Q: What is the target?

A: It is ribosome-binding factor A from Gammaproteobacteria, a protein that helps the small ribosomal subunit mature.

Q: Here is the target sequence: MPKDYPRSLRIAEQIHREIAVMLRDSINDPRVRDFAITEVVVNKDLSTAKVYYTPYTDTDHRAQLQAGLDSCAAHLRKELGRVLHVRCIPKLTFHFDDTTERSTRLEEILIKEKHNNISK

The starting design is this 90-residue minibinder: QLSFLDVIFRARSPRSFFYVFTDFVYYGKDGRYERARAALDPEDRADLDRARALLDAARDVIDNDDDEDTFEALYRQMRDILARIRRRRQ

Backbone model:
């Protein structure tokens, strides 16, 4: 990740990498299975991280998966504190990835960050 | 039933795509990657193997110098290969 890349994007990338591993290795909840994290979005002040996920199956397991992810959010945030070098660790919220509302996020974030950086 | 291919194309950035693919190849439970690979015909299997080689090159880029232009070029190649497999299986 380049050094001039927005900090929120760098933190989102690190959270994505770390929580994917933690969810597979450290979480024993049987509801938390058979899914992928498809995006992490961190707001500019680094207070929140929206973690988008998609189940690998179309089973009616989604409500149980959501509940399981919600139940481990605080634990995952604590473990992130061991690897993130920030003063405030983002609060994690988990969201089913609804493709009908999603667009190319990278281009939107980069355009927004360029405008913020240049216009000041 | 959603497949890995349907899931990975929900990723909205090159880095998210990379982490979804890494997770599928290296961290899938119960041999998920190997079972998915074994279910492909030889053409799709060869393409998946090439996409995995690009994934490993992308991991080296991130680990060594984090050159975003090189990473993005590898991402586009991986994406295009996986998209071809997906289209042939539809």
């Amino acid at each position: 990740m380049p050094k001039d890349y927005p900090r929120s994007l760098r933190i989102a990338e690190q959270i994505h990498r770390e929580i994917a591993v933690m969810l597979r290795d450290s979480i024993n909840d049987p509801r938390v299975r058979d899914f992928a994290i498809t995006e992490v979005v961190v707001n500019k002040d680094l207070s929140t991280a929206k973690v988008y996920y998609t189940p690998y199956t179309d089973t009616d397991h989604r409500a149980q998966l959501q509940a399981g992810l919600d139940s481990c959010a605080a634990h995952l945030r604590k473990e992130l504190g061991r690897v993130l070098h920030v003063r405030c660790i983002p609060k994690l919220t988990f969201h089913f990835d609804d493709t009908t509302e999603r667009s190319t996020r990278l281009e939107e974030i980069l355009i927004k960050e360029k405008h913020n950086n240049i216009s000041k | 039933q959603l497949s890995f291919l349907d899931v990975i194309f929900r990723a909205r950035s090159p880095r998210s795509f990379f982490y979804v693919f890494t997770d599928f190849v290296y961290y899938g439970k119960d041999g998920r990657y190997e079972r998915a690979r074994a279910a492909l015909d030889p053409e799709d299997r060869a393409d998946l193997d090439r996409a995995r080689a690009l994934l490993d090159a992308a991991r080296d880029v991130i680990d060594n110098d984090d050159d975003e232009d090189t990473f993005e070029a590898l991402y586009r190649q991986m994406r295009d290969i996986l998209a071809r497999i997906r289209r042939r299986r539809q």

Where do they meet?

A: The site spans a target helix running through E13, H16, R17 and R24, strand residues including T38, E39 and T54, and loops bearing D34 and Y56. All structures and binding effects here are model predictions, not experimental findings.

Q: The first trial is S3R/Y19L. What happens?

A: The design is more likely to bind, by the model, and both mutations carry forward. In binder helix 1, S3 only grazes target Y56, whereas R3 hydrogen-bonds to the backbone of P55 and Y56 and reaches D58. In helix 2, L19 gives up the tyrosine's hydrogen bond to target E13 but still lies against H16 and R17. The binder also shifts, and neither mutation can be credited alone.

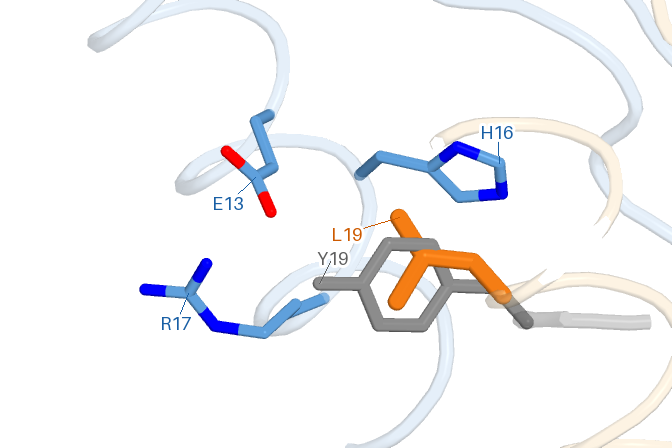
Y19L beside target E13, H16 and R17, with the old side chain gray, the new one orange and target residues blue. The close-ups each come from a single predicted structure, whose polar contacts are dashed; the text follows the consensus of the predictions, so the two can differ.

Q: What does R32V do?

A: Binding becomes far less likely, by the model. R32, in binder helix 3, forms a salt bridge with target D34 and rests against Y56. With valine, the binder has no reliable placement, suggesting that arginine's reach, its charge or both are needed.

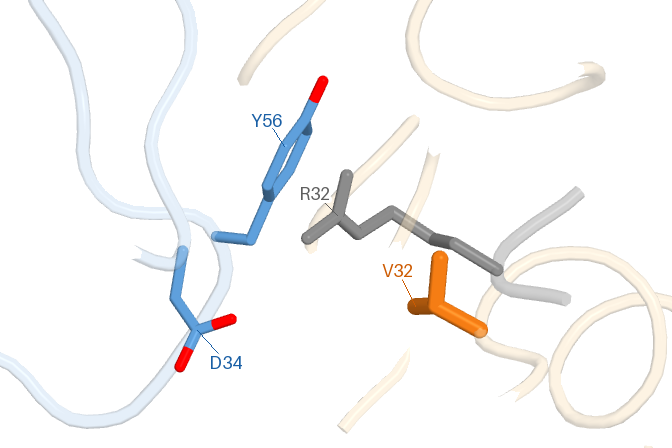
R32V with target D34 and Y56.

Q: And V7A?

A: This design is much less likely to bind, by the model. V7 in binder helix 1 sits against target T54 and Y56, and the alanine version cannot be positioned with confidence. Trimming the side chain probably leaves a nonpolar space unfilled.

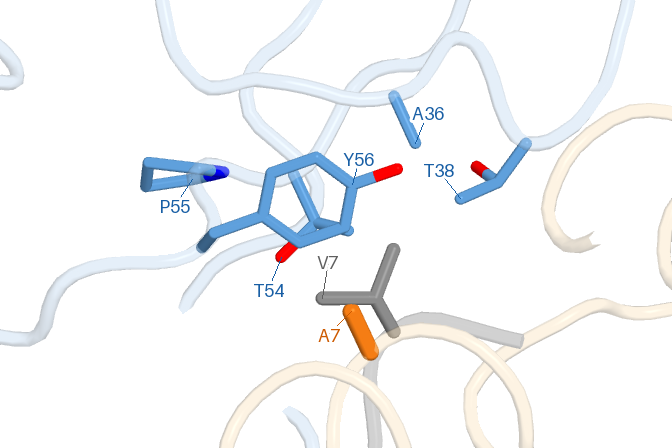
V7A near target A36, T38, T54 and Y56.

Q: How does R12Y fare?

A: The model rates it less likely to bind. R12, in a binder loop, touches target E39 and hydrogen-bonds to it through the backbone, though it lies near the similarly charged R102. Tyrosine removes that repulsion and leans on target R102 and R105, but losing E39 may outweigh the relief.

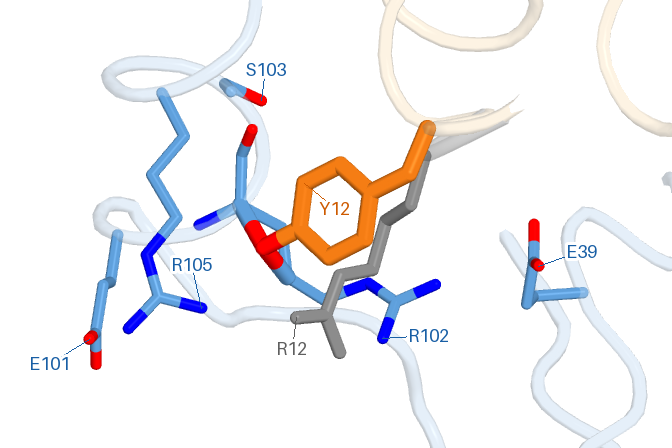
R12Y with target E39, R102 and R105.

Q: What about F24E?

A: It makes predicted binding far less likely. F24 in binder helix 2 lies against target Y56, which glutamate hardly reaches. A charged group seems a poor substitute for the nonpolar ring.

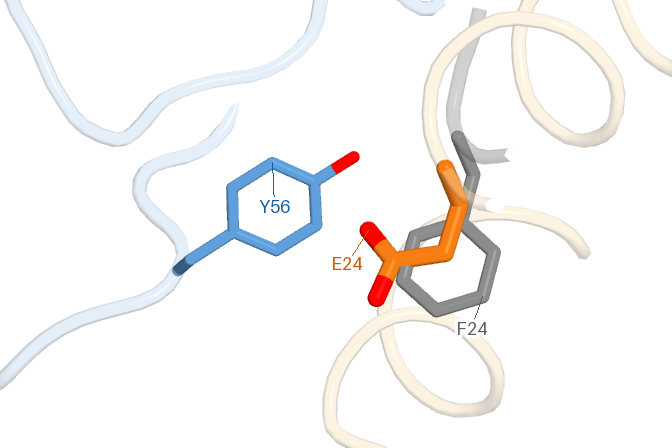
F24E beside target Y56.

Q: What comes of D23Q, next door?

A: By the model, it is more likely to bind, and it becomes the best design so far. D23 forms a salt bridge with target R24. Glutamine instead settles against target A20, A36 and I37, hydrogen-bonding to H16 and the I37 backbone. Binder Y27 also gains contact with target A20 and V21. A longer, neutral amide can both donate and accept hydrogen bonds, which plausibly suits this junction of helix and strand.

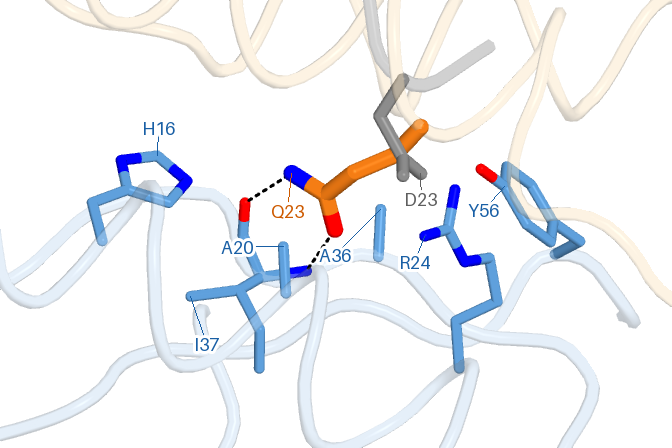
D23Q among target H16, A20, R24, A36 and I37.

Q: The next trial combines F4I/F9I/R32H. What is the result?

A: The combination is far less likely to bind, by the model. In binder helix 1, I4 still touches target Y56, and position 9 stays off the interface. H32 keeps Y56 but loses the salt bridge to target D34, while binder V7 slips off Y56. The missing bridge is a plausible cause, given R32V, but this trial does not isolate it.

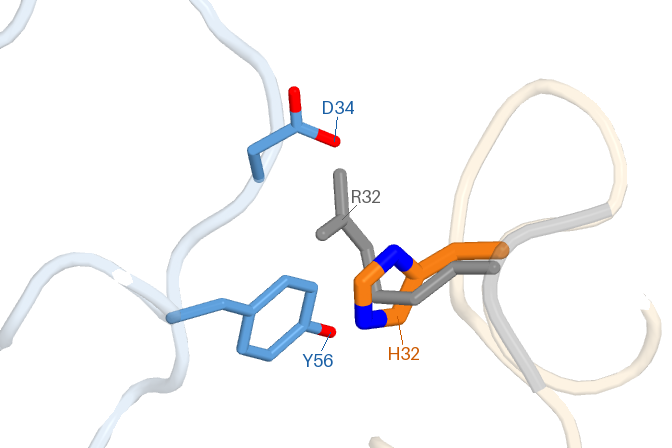
R32H with target D34 and Y56.

Q: And D6Q/F9L/S16L?

A: The model finds it more likely to bind, so all three join the best design so far. S16 in binder helix 2 only brushes target H16 and T38, while the larger leucine rests against E39. Positions 6 and 9 make no lasting target contact before or after. Elsewhere, binder K29 and D66 gain hydrogen bonds to the target backbone at L23 and M1, respectively. Binder R12 leaves target R102, and Q23 loses its bond to target H16. Which mutation helps is unresolved.

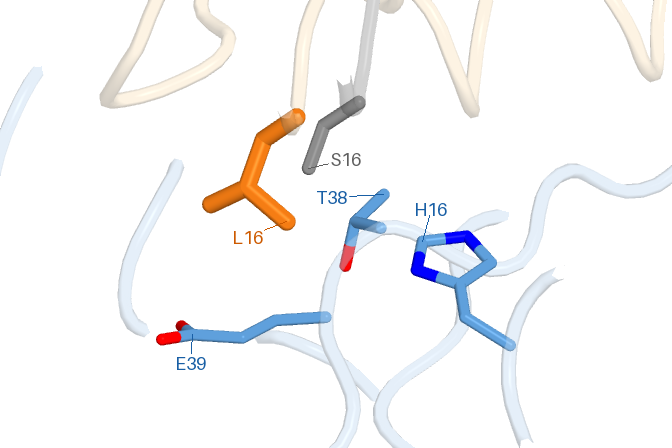
S16L near target H16, T38 and E39.

Q: What follows from L19R/Y27F/R32Y?

A: Binding is much less likely, by the model. Binder R19 hydrogen-bonds to target H16 but loses leucine's contact with R17. In the binder loop, F27 retains target A20, V21 and R24. Y32 touches target D34 and Y56 but cannot form a salt bridge. That loss may contribute, as may binder L16 parting from target E39.

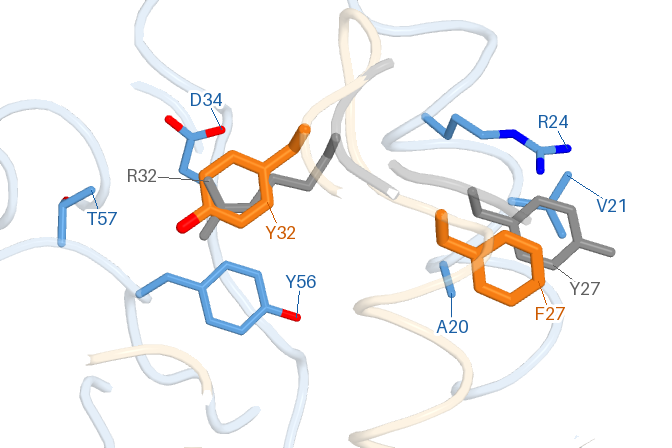
Y27F and R32Y with target A20, V21, R24, D34 and Y56.

Q: How about V7M/R10D?

A: The pair leaves the design far less likely to bind in the model. M7 adds target A36 and T38 to valine's contacts. In the same helix, D10 trades arginine's hydrogen bond to target T104 for contact with T100 and a backbone hydrogen bond to S103. Binder R32 loses its bridge to target D34. Extra bulk or the reversed charge could be responsible.

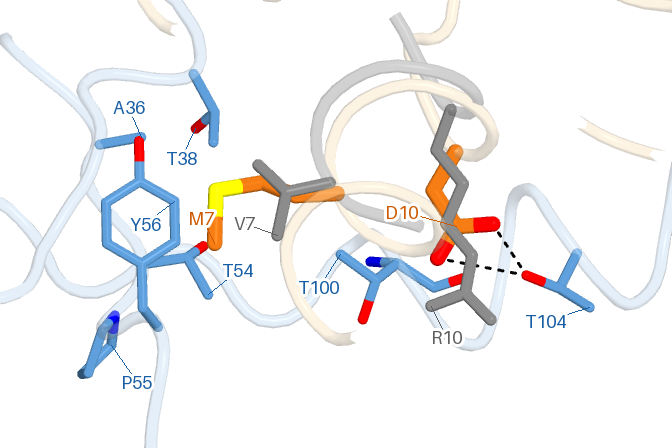
V7M/R10D near target A36, T38, T54, Y56, T100 and T104.

Q: What does F4W change?

A: The design is about as likely to bind as before, by the model. Either ring lies against target Y56, so the larger one apparently adds little. F4 stays.

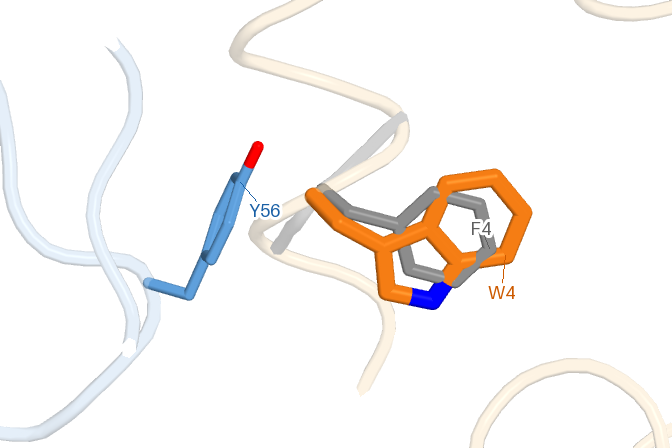
F4W beside target Y56.

Q: And F24Y?

A: Predicted binding becomes far less likely. Both rings touch target Y56, and binder R3 even gains a salt bridge to target D58, so the contacts do not explain the drop. Together with F24E, it suggests that this position tolerates polar groups poorly.

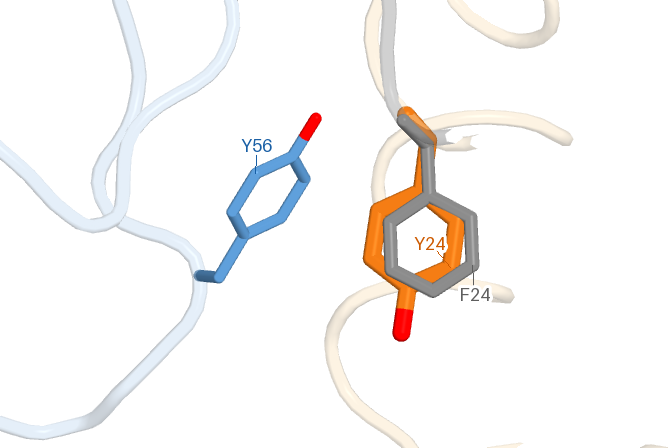
F24Y beside target Y56.

Q: How does the K29I trial turn out?

A: This variant is much less likely to bind, by the model. From a binder loop, K29 hydrogen-bonds to the backbone of target L23 and I27. Isoleucine keeps contact with target R24 and adds R33, but its side chain cannot donate hydrogen bonds, which is probably the cost. Binder V7 also loses target Y56.

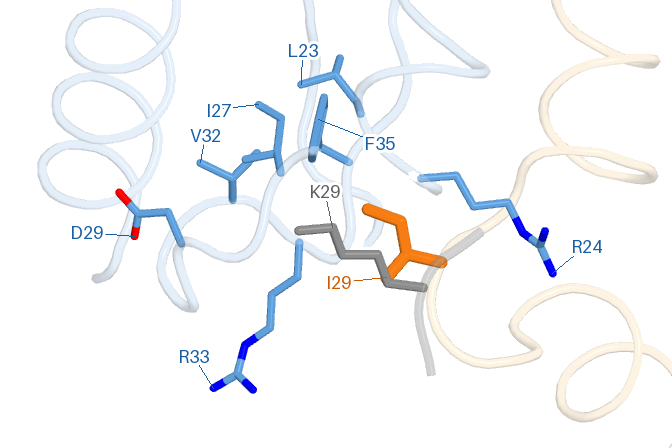
K29I among target L23, R24, I27 and R33.

Q: What about Y27W?

A: The model makes it less likely to bind. Tryptophan keeps tyrosine's contacts with target A20, V21 and R24 and adds R17, while binder D66 loses its bond to target M1. The larger ring may disturb the fit, but the contacts give no clear cause.

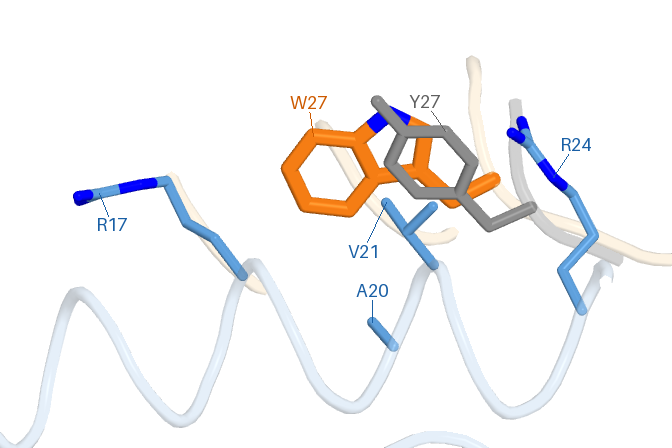
Y27W with target R17, A20, V21 and R24.

Q: What is the effect of D65S?

A: Binding is about equally likely, by the model, and D65 is retained. Neither residue at this spot in binder helix 4 steadily touches the target. The bond from binder D66 to target M1 disappears, suggesting that it matters little.

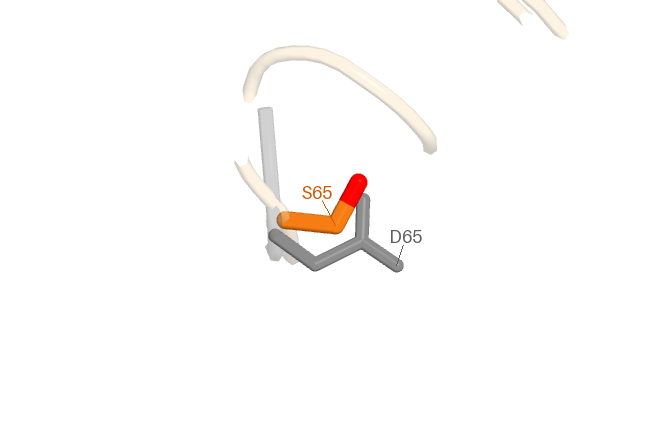
D65S, with no target residue close enough to draw.

Q: And L16F/Q23D/D66E?

A: By the model, this design is far less likely to bind. F16 keeps target E39 and spreads onto E13, H16 and V40, while E66, in a binder loop, lets go of M1. D23 regains the salt bridge with target R24 but gives up glutamine's bonds to the F35 and I37 backbone, and binder Y27 loses target A20 and V21. Undoing D23Q probably contributes, though the other mutations may too.

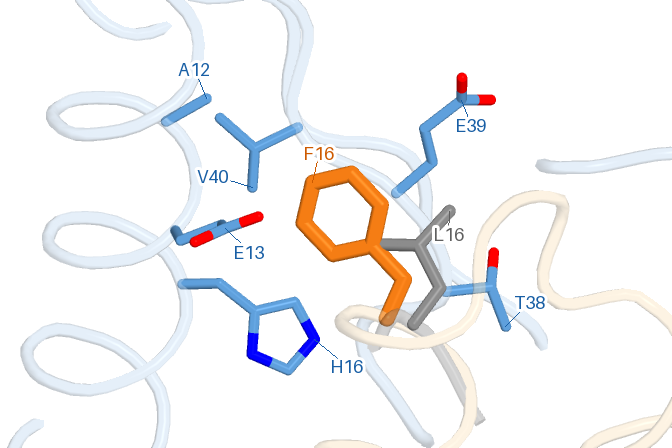
L16F near target E13, H16, E39 and V40.

Q: What happens with V7T/Y26E/Y27M?

A: It is much less likely to bind, by the model, and no dependable arrangement emerges. Beforehand, binder V7 meets target T54 and Y56, Y26 in helix 2 makes a backbone hydrogen bond to target R24, and Y27 covers target A20, V21 and R24. A polar threonine at the sensitive position 7 is a suspect, but its effect cannot be separated.

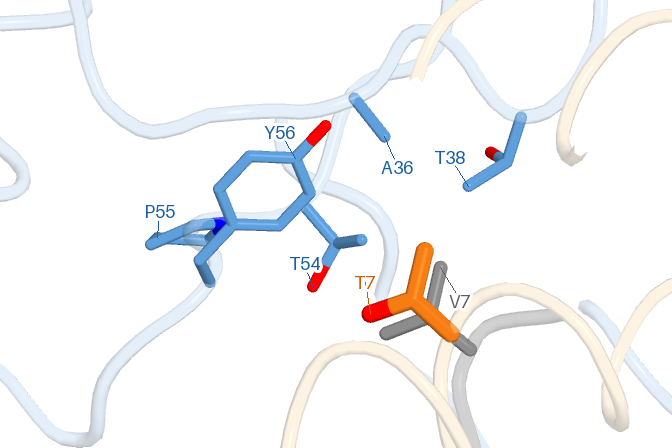
V7T near target A36, T38, T54 and Y56.

Q: How does F4I/Y26E do?

A: The model judges binding far less likely. I4 still touches target Y56 and E26 keeps the backbone bond to target R24, but binder V7 loses Y56, as in the earlier trial containing F4I. Isoleucine may unsettle that packing, although neither mutation appears alone.

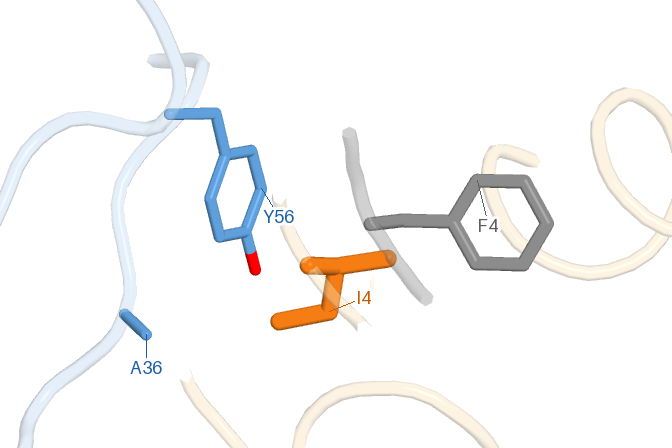
F4I with target A36 and Y56.

Q: And R3Y/L19N/D66Y?

A: These mutations make the design far less likely to bind, by the model. Y3 keeps target Y56 and T57 and adds D58, N19 holds H16 but loses R17, and Y66 leaves M1. The binder shifts, moving its L16 from target E39 to T38. Losing leucine's nonpolar surface at position 19 may matter, but no single cause is established.

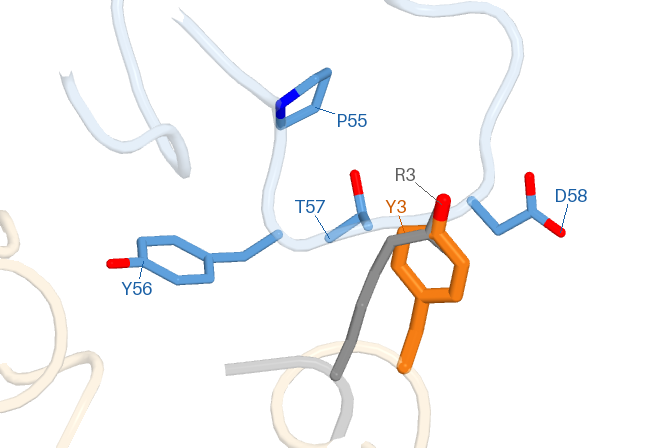
R3Y with target P55, Y56, T57 and D58.

Q: Which design is best overall?

A: It carries S3R/D6Q/F9L/S16L/Y19L/D23Q. By the model, it is far more likely to bind than the start, and its interface is confidently predicted.

Its sequence is: QLRFLQVILRARSPRLFFLVFTQFVYYGKDGRYERARAALDPEDRADLDRARALLDAARDVIDNDDDEDTFEALYRQMRDILARIRRRRQ

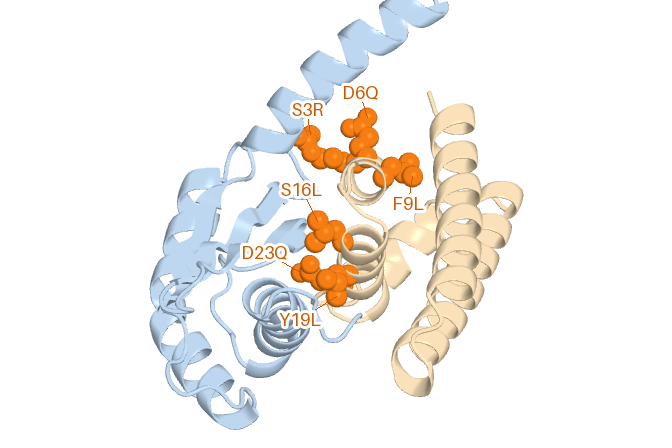
The whole final complex, with the target pale blue, the binder pale orange and side chains that differ from the start as orange spheres.

Q: What does this target want from a binder?

A: The predictions favor a nonpolar cluster around target Y56, with valine at binder position 7, phenylalanine at 24 and probably an aromatic ring at 4. They also favor well-placed polar side chains: arginine at 32 to pair with target D34, and glutamine at 23 and lysine at 29 to hydrogen-bond to the target backbone. Tyrosine at 27 suits the target helix around A20, V21 and R24. Arginine at 3 and leucines at 16 and 19 belong to favored combinations, though their separate worth is unknown.

The predictions argue against shrinking binder V7, adding polarity at 24, enlarging the ring at 27, putting tyrosine at 12, or removing the long, positive side chains at 29 and 32. Touching more of the target is no guarantee of better predicted binding, and neither is a salt bridge: at position 23, the model prefers a neutral amide that reaches the target's backbone.